User: The target is an RNase H type-1 domain-containing protein.

Target sequence: MKRVQLYTDGAARGNPGEAGIGILLYDENGATIDHYCEYIGTATNNVAEYRALVAGLRLAQKHQPCCVQVFMDSELLVKQMNGEYRVKNETLAEYFKTAKAMIPAFKEICFAHIPREKNSAADRLANKAIDEKIIL

Starting nanobody sequence: QVQLQESGGGLVQAGGSLRLSCAASGTTFSIKSLGWYRQAPGKEREFVATITPERITVYADSVKGRFTISRDNAKNTVYLQMNSLKPEDTAVYYCAVIEWGRLRKFYWGQGTQVTVSS

Predicted structure:
């Protein structure tokens, strides 16, 4: 069974502000097997983080069958995805529902919080997308 | 306690269609995610489609555009309409009830055989 590591980050310059998402997918040995970034226009920090998660899960789905370990530097999103916290905001709730709907597609999936310094590669992709206005 | 019964499988020629049904007892579908999975001989069980209580659907890339999952909560039943069938779709198809949380919990049906001949 293939095991992959998914790093996602949403960056916003202001809350709300110009925003981008960065996604990196690694195999179990740490080699990069896929990546994605996108300028998403004006968004809040939490919207950018959720959009990165949804895009990340879509990217991982291209590599099935697989088990996925998701790493995010947003403790809030990790708790929400693990069922420990409710999503009240209507806009965030729609992204949450979309992310949750994708979970059954994976053999196994886990969500873990990491410090920001451990998510620097995804952050660089998110910022690149903002700087270059990458739209895919 | 929870029982899931698939039906609608069988032998069909390539290009044909089948509709699978799965009825449940011992649980209430209306608040749960439902799914279809399949297992070909010598392969691991793989995801086919899922539908949430909010009716958000997700499909495996291999069936997107050909298969449609739907639910009838009043009948406690989930369906899989399979069109444009290919020999690669040959498998035992399982319906599932999926509970979310830190530990995903699956309740499985017995499976129904779908065989697609060339």
């Amino acid at each position: 069974m293939k095991r992959v590591q998914l790093y996602t980050d949403g960056a916003a310059r202001g809350n709300p502000g110009e925003a981008g998402i960065g996604i990196l997918l690694y195999d179990e040995n740490g080699a990069t097997i896929d990546h994605y970034c996108e300028y998403i226009g004006t968004a809040t920090n939490n919207v950018a983080e959720y959009r990165a998660l949804v895009a990340g899960l879509r990217l991982a789905q291209k590599h099935q069958p697989c088990c996925v370990q998701v790493f995010m530097d947003s403790e809030l999103l990790v708790k929400q995805m693990n069922g420990e916290y409710r999503v009240k905001n209507e806009t965030l709730a729609e992204y949450f529902k979309t992310a949750k709907a994708m979970i059954p597609a994976f053999k196994e999936i886990c969500f873990a919080h990491i410090p920001r310094e451990k998510n620097s590669a995804a952050d660089r992709l998110a910022n690149k997308a903002i700087d270059e206005k990458i739209i895919l | 306690q929870v029982q899931l019964q698939e039906s609608g499988g069988g032998l069909v020629q390539a290009g044909g269609s089948l509709r699978l049904s799965c009825a449940a007892s011992g649980t209430t579908f209306s608040i749960k995610s439902l799914g279809w999975y399949r297992q070909a001989p010598g392969k691991e069980r793989e995801f086919v489609a899922t539908i949430t209580p909010e009716r958000i659907t997700v499909y495996a890339d291999s069936v997107k555009g050909r298969f449609t999952i739907s639910r009838d909560n009043a009948k406690n039943t989930v369906y899989l309409q399979m069109n444009s069938l290919k020999p690669e779709d040959t498998a035992v198809y399982y319906c599932a009830v999926i509970e979310w949380g830190r530990l995903r919990k699956f309740y499985w049906g017995q499976g129904t055989q779908v065989t697609v001949s060339s």

All structures and binding outcomes discussed here are computed rather than measured.

Numbering each chain sequentially, what does the binder substitution E54A do?

Reply: Predicted binding is much weaker. Binder Glu54, in CDR2, lies against target Lys97, and with alanine the nanobody has no reliable placement. Alanine removes both the reach and the negative charge, either of which could matter beside a lysine. The starting sequence remains the working design.

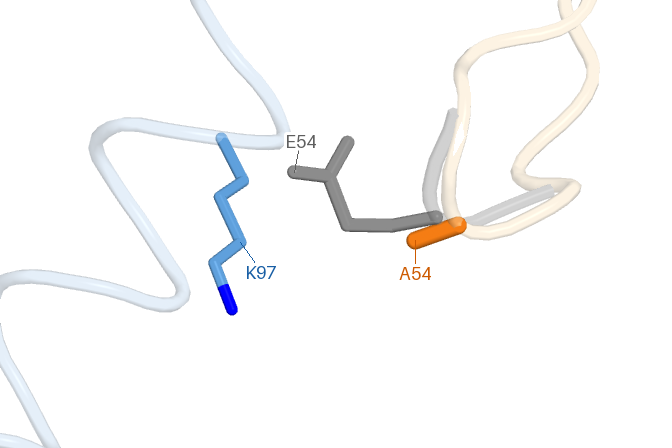
E54A overlaid on the earlier pose near target Lys97, with the old side chain gray, the new one orange and target residues blue. Only one of the repeated predictions is pictured each time, with dashes for its possible hydrogen bonds; the text counts only contacts that most of the models share.

User: What about E54Y?

Reply: The modelled interface deteriorates sharply. Tyrosine could in principle lie along target Lys97, yet no convincing complex emerges, which suggests that bulk cannot stand in for glutamate.

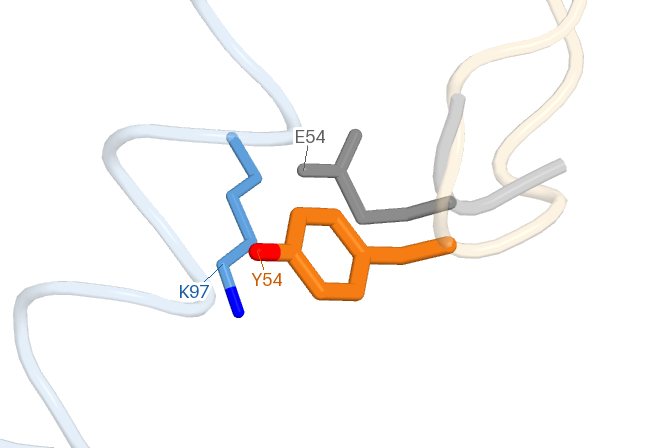
E54Y beside target Lys97.

User: How does R102F, in CDR3, fare?

Reply: It gives a far poorer predicted binder, with an uncertain position on the target. Binder Arg102 has no steady target contact in the working design, so the contacts do not explain this loss.

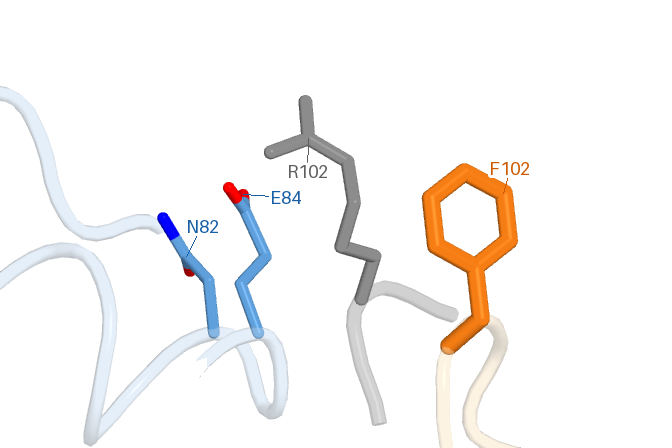
R102F overlaid on the earlier pose, with target Asn82 and Glu84.

User: And T52V, in CDR2?

Reply: Predicted binding is far weaker. Binder Thr52 rests against target Ala101, whereas the valine variant cannot be placed with confidence. Valine is about the same size but has a methyl in place of the hydroxyl, so polarity may matter here.

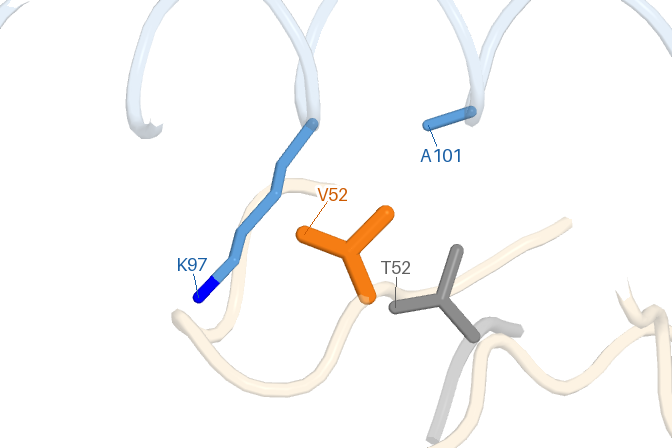
T52V with target Lys97 and Ala101.

User: What happens with E54Q?

Reply: The modelled interface deteriorates greatly, leaving no dependable arrangement. Glutamine keeps roughly the shape of glutamate without its charge. That points to attraction to target Lys97, although the glutamate's modelled contact is packing rather than a salt bridge.

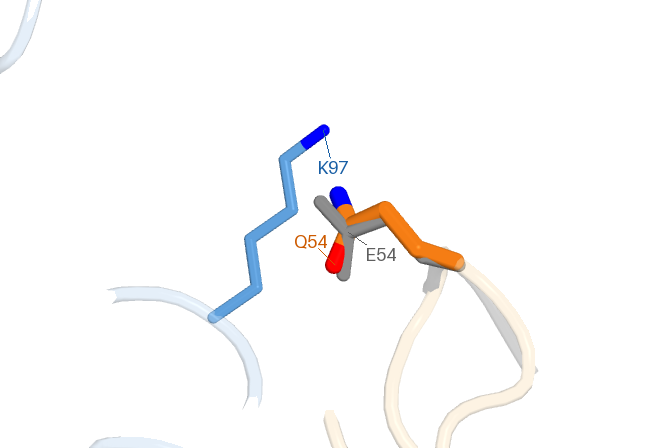
E54Q beside target Lys97.

User: What does I56R do?

Reply: The variant is a much poorer predicted binder. Binder Ile56, in CDR2, touches target Lys97 and Ala101, and arginine leaves the docking uncertain. Trading a compact hydrophobic group for a long, positive one beside a lysine is a plausible cause.

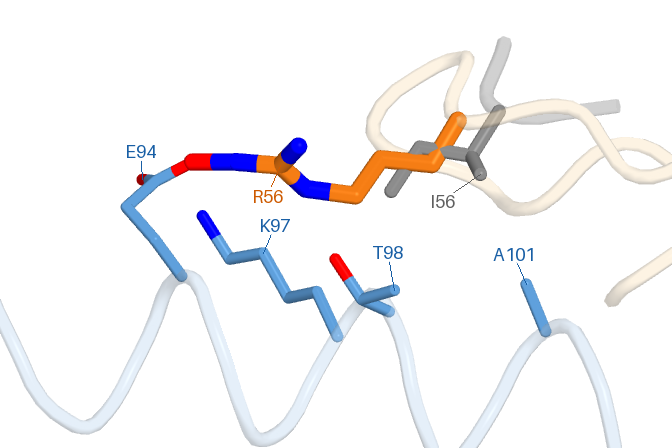
I56R with target Glu94, Lys97, Thr98 and Ala101.

User: How about T50M?

Reply: Predicted binding is much weaker, so the working design is still the starting sequence. Binder Thr50, in CDR2, sits against target Pro104. Methionine yields no trustworthy complex, perhaps because the longer side chain lacks room.

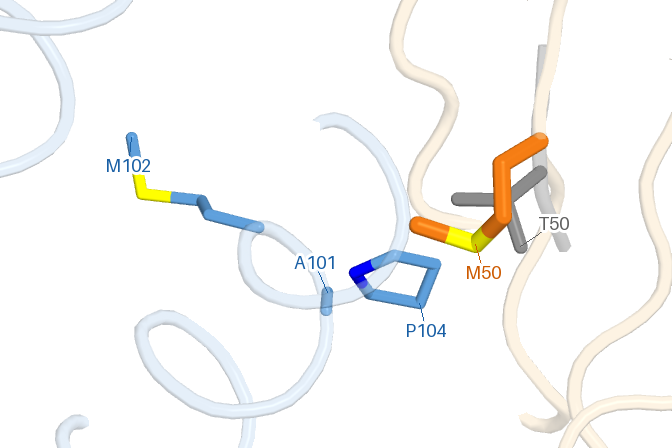
T50M with target Ala101, Met102 and Pro104.

User: The next step is I98F. What follows?

Reply: The modelled interface improves, and I98F enters the working design. Binder Ile98, in CDR3, touches target Pro104, while Phe98 reaches both Ile103 and Pro104. The broader ring probably covers this nonpolar patch better. The gain comes even though binder Phe47 loses contact with target Pro104 and binder Arg104 loses its hydrogen bond to the backbone of target Ile103.

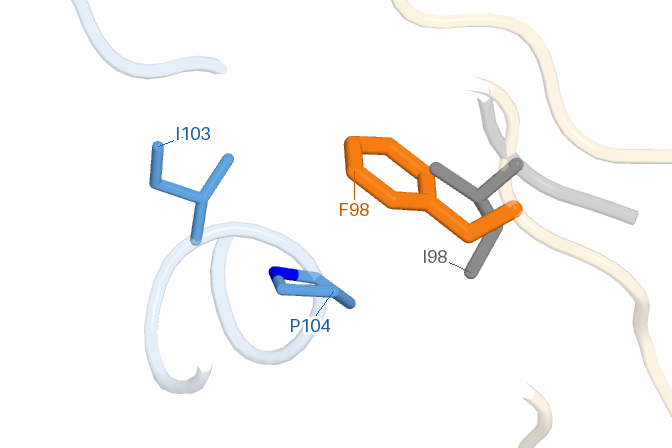
I98F with target Ile103 and Pro104.

User: What does R104D do on that background?

Reply: It makes a far poorer predicted binder. Binder Arg104, in CDR3, hydrogen-bonds to the backbone of target Ile109, and the aspartate variant has no clear placement. Short, negative aspartate probably cannot replace arginine as a long hydrogen-bond donor.

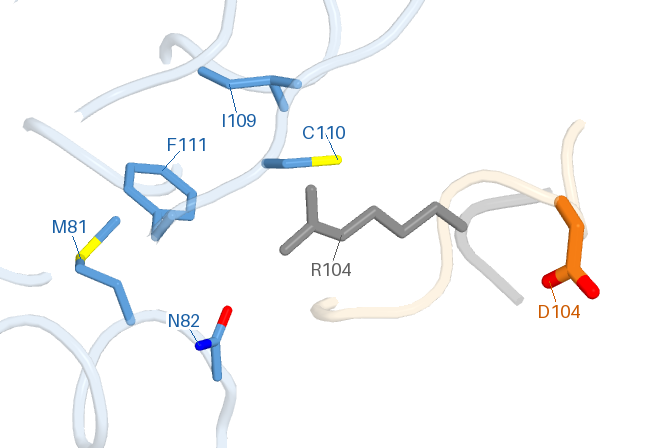
R104D with target Met81, Asn82, Ile109, Cys110 and Phe111.

User: And F98N?

Reply: The modelled interface deteriorates severely, so Phe98 stays. Its ring lies on target Ile103 and Pro104, whereas asparagine gives no reliable complex. This fits a patch that prefers a large hydrophobic partner to a small polar one.

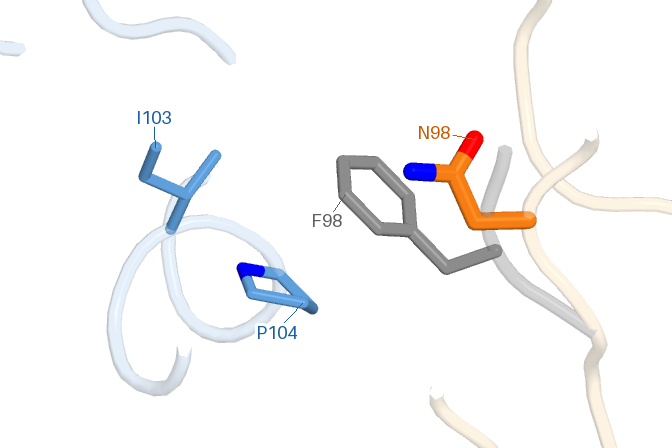
F98N overlaid on the earlier pose, with target Ile103 and Pro104.

User: How does E54W turn out?

Reply: Predicted binding is far weaker. Glutamate's contact with target Lys97 gives way to an uncertain placement. Tryptophan offers ample surface but no negative charge, which again seems to be the missing feature.

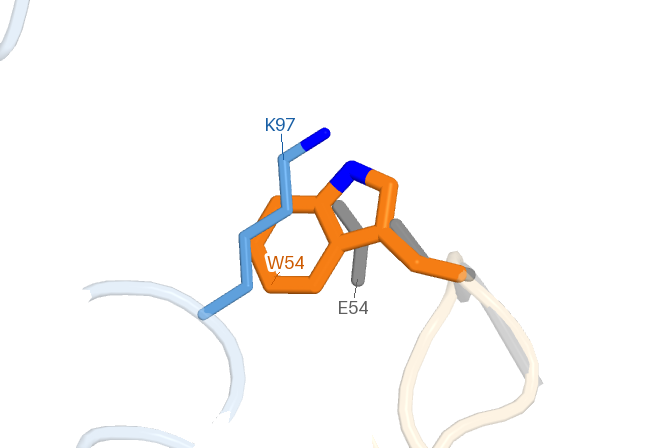
E54W beside target Lys97.

User: What about T52S?

Reply: The modelled interface improves greatly, and T52S joins I98F in the working design. Serine keeps threonine's contact with target Ala101. Elsewhere, binder Thr50 regains contact with target Pro104, and binder Trp100 gains a hydrogen bond to the backbone of target Met81 while leaving Ile103. Binder Val58 no longer touches target Ala101. Dropping a methyl while keeping the hydroxyl may let the surfaces settle together differently.

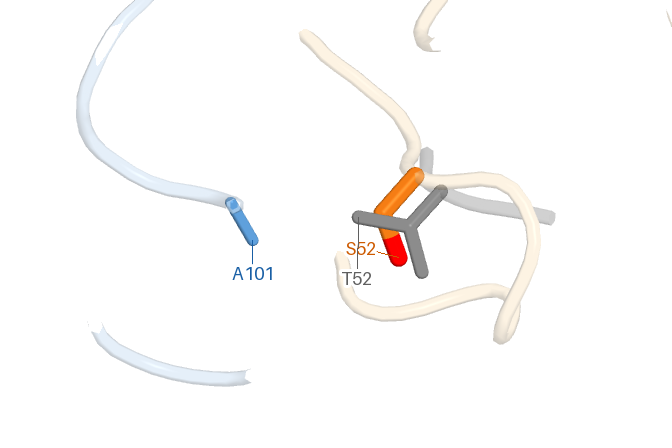
T52S beside target Ala101.

User: What comes of S52Y?

Reply: This is a much poorer predicted binder. Serine fits against target Ala101, but with tyrosine no credible arrangement appears. Taken with valine and threonine, the result suggests that this position needs small size as well as a hydroxyl.

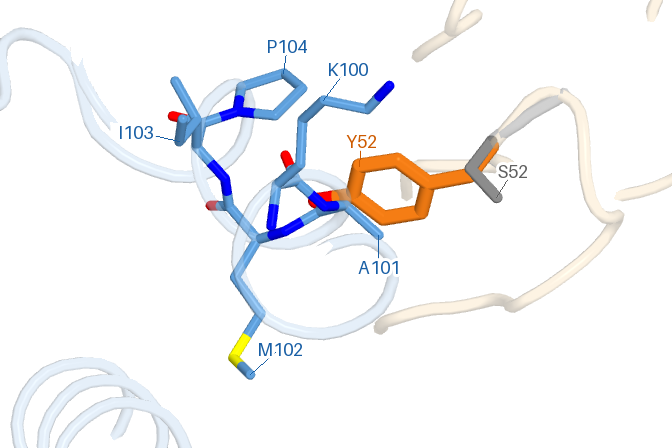
S52Y overlaid on the earlier pose, with target Lys100 through Pro104.

User: How does I31E, in CDR1, fare?

Reply: Predicted binding is stronger, and the working design takes on I31E. Neither Ile31 nor Glu31 touches the target steadily, although binder Arg104 now lies against target Ile103. The effect may be indirect; the contacts give no clear explanation.

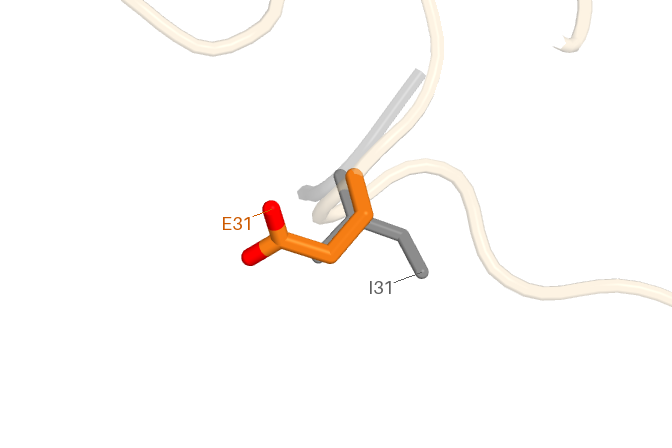
I31E, with no target residue close enough to be drawn.

User: What does E54Y do in this working design?

Reply: The modelled interface deteriorates, so Glu54 stays. This time tyrosine does rest against target Lys97, as glutamate does, and the backbone of binder Tyr59 gains a hydrogen bond to target Gln61. A loss despite preserved packing supports the inference that charge matters.

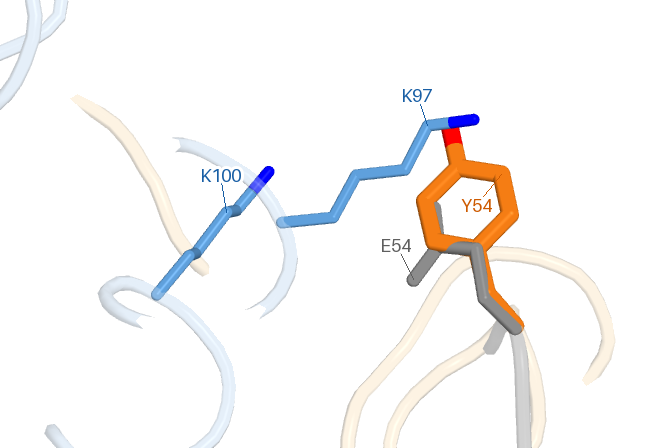
E54Y with target Lys97 and Lys100.

User: And V58Y?

Reply: Predicted binding is much weaker, and Val58 is kept. This CDR2 valine touches target Met102, while tyrosine also reaches Ala101 and hydrogen-bonds to the backbone of target Thr98. Binder Arg104 leaves target Ile103, gaining a hydrogen bond to target Asn82 and contact with Phe111. The added contacts do not explain the loss, though the bulky ring may push the binder into a less favorable fit.

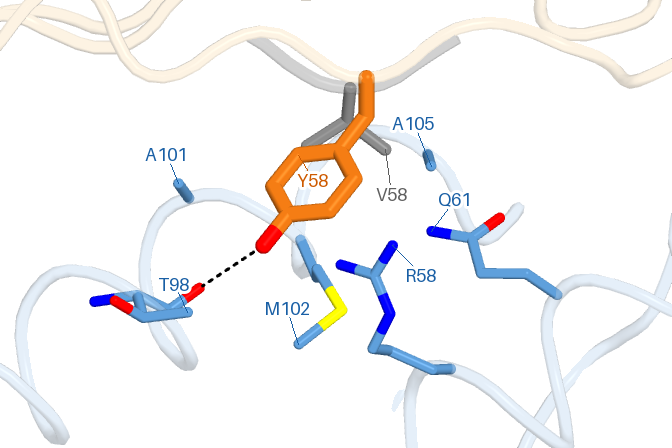
V58Y with target Arg58, Gln61, Thr98, Ala101, Met102 and Ala105.

User: Which design is best overall?

Reply: The one carrying I31E+T52S+I98F, a far better predicted binder than the starting nanobody, with a confidently modelled interface.

Its sequence: QVQLQESGGGLVQAGGSLRLSCAASGTTFSEKSLGWYRQAPGKEREFVATISPERITVYADSVKGRFTISRDNAKNTVYLQMNSLKPEDTAVYYCAVFEWGRLRKFYWGQGTQVTVSS

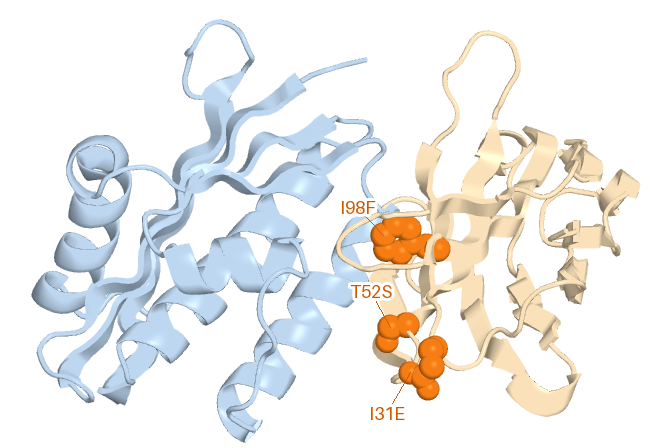
The whole final complex, with the target pale blue, the binder pale orange and the I31E+T52S+I98F side chains as orange spheres.

User: What does this target want from a binder?

Reply: The predictions favor close coverage of the target's nonpolar helical stretch from Ala101 to Ala105. That means a large hydrophobic ring at binder position 98, over target Ile103 and Pro104, and a small hydroxyl-bearing serine at binder position 52, against target Ala101. Compact side chains suit the nearby binder positions: Thr50, Ile56 and Val58.

Around that patch, they favor a negative binder Glu54 beside target Lys97 and a long donor, binder Arg104, reaching the backbone of target Ile109. Binder Glu31 and Arg102 are also preferred, for less clear reasons, though Arg102 touches target Gly83 in the final model. Binder Trp100 lies against target Met81, Gly83, Phe96 and Lys100, and binder Tyr37 hydrogen-bonds to the backbone of target Pro104, but no step tests either.

In the binder, the predictions argue against neutral replacements at 54, bulky ones at 50, 52 or 58, valine at 52, arginine at 56, asparagine at 98, phenylalanine at 102 and aspartate at 104. Extra contacts alone do not make a better predicted binder.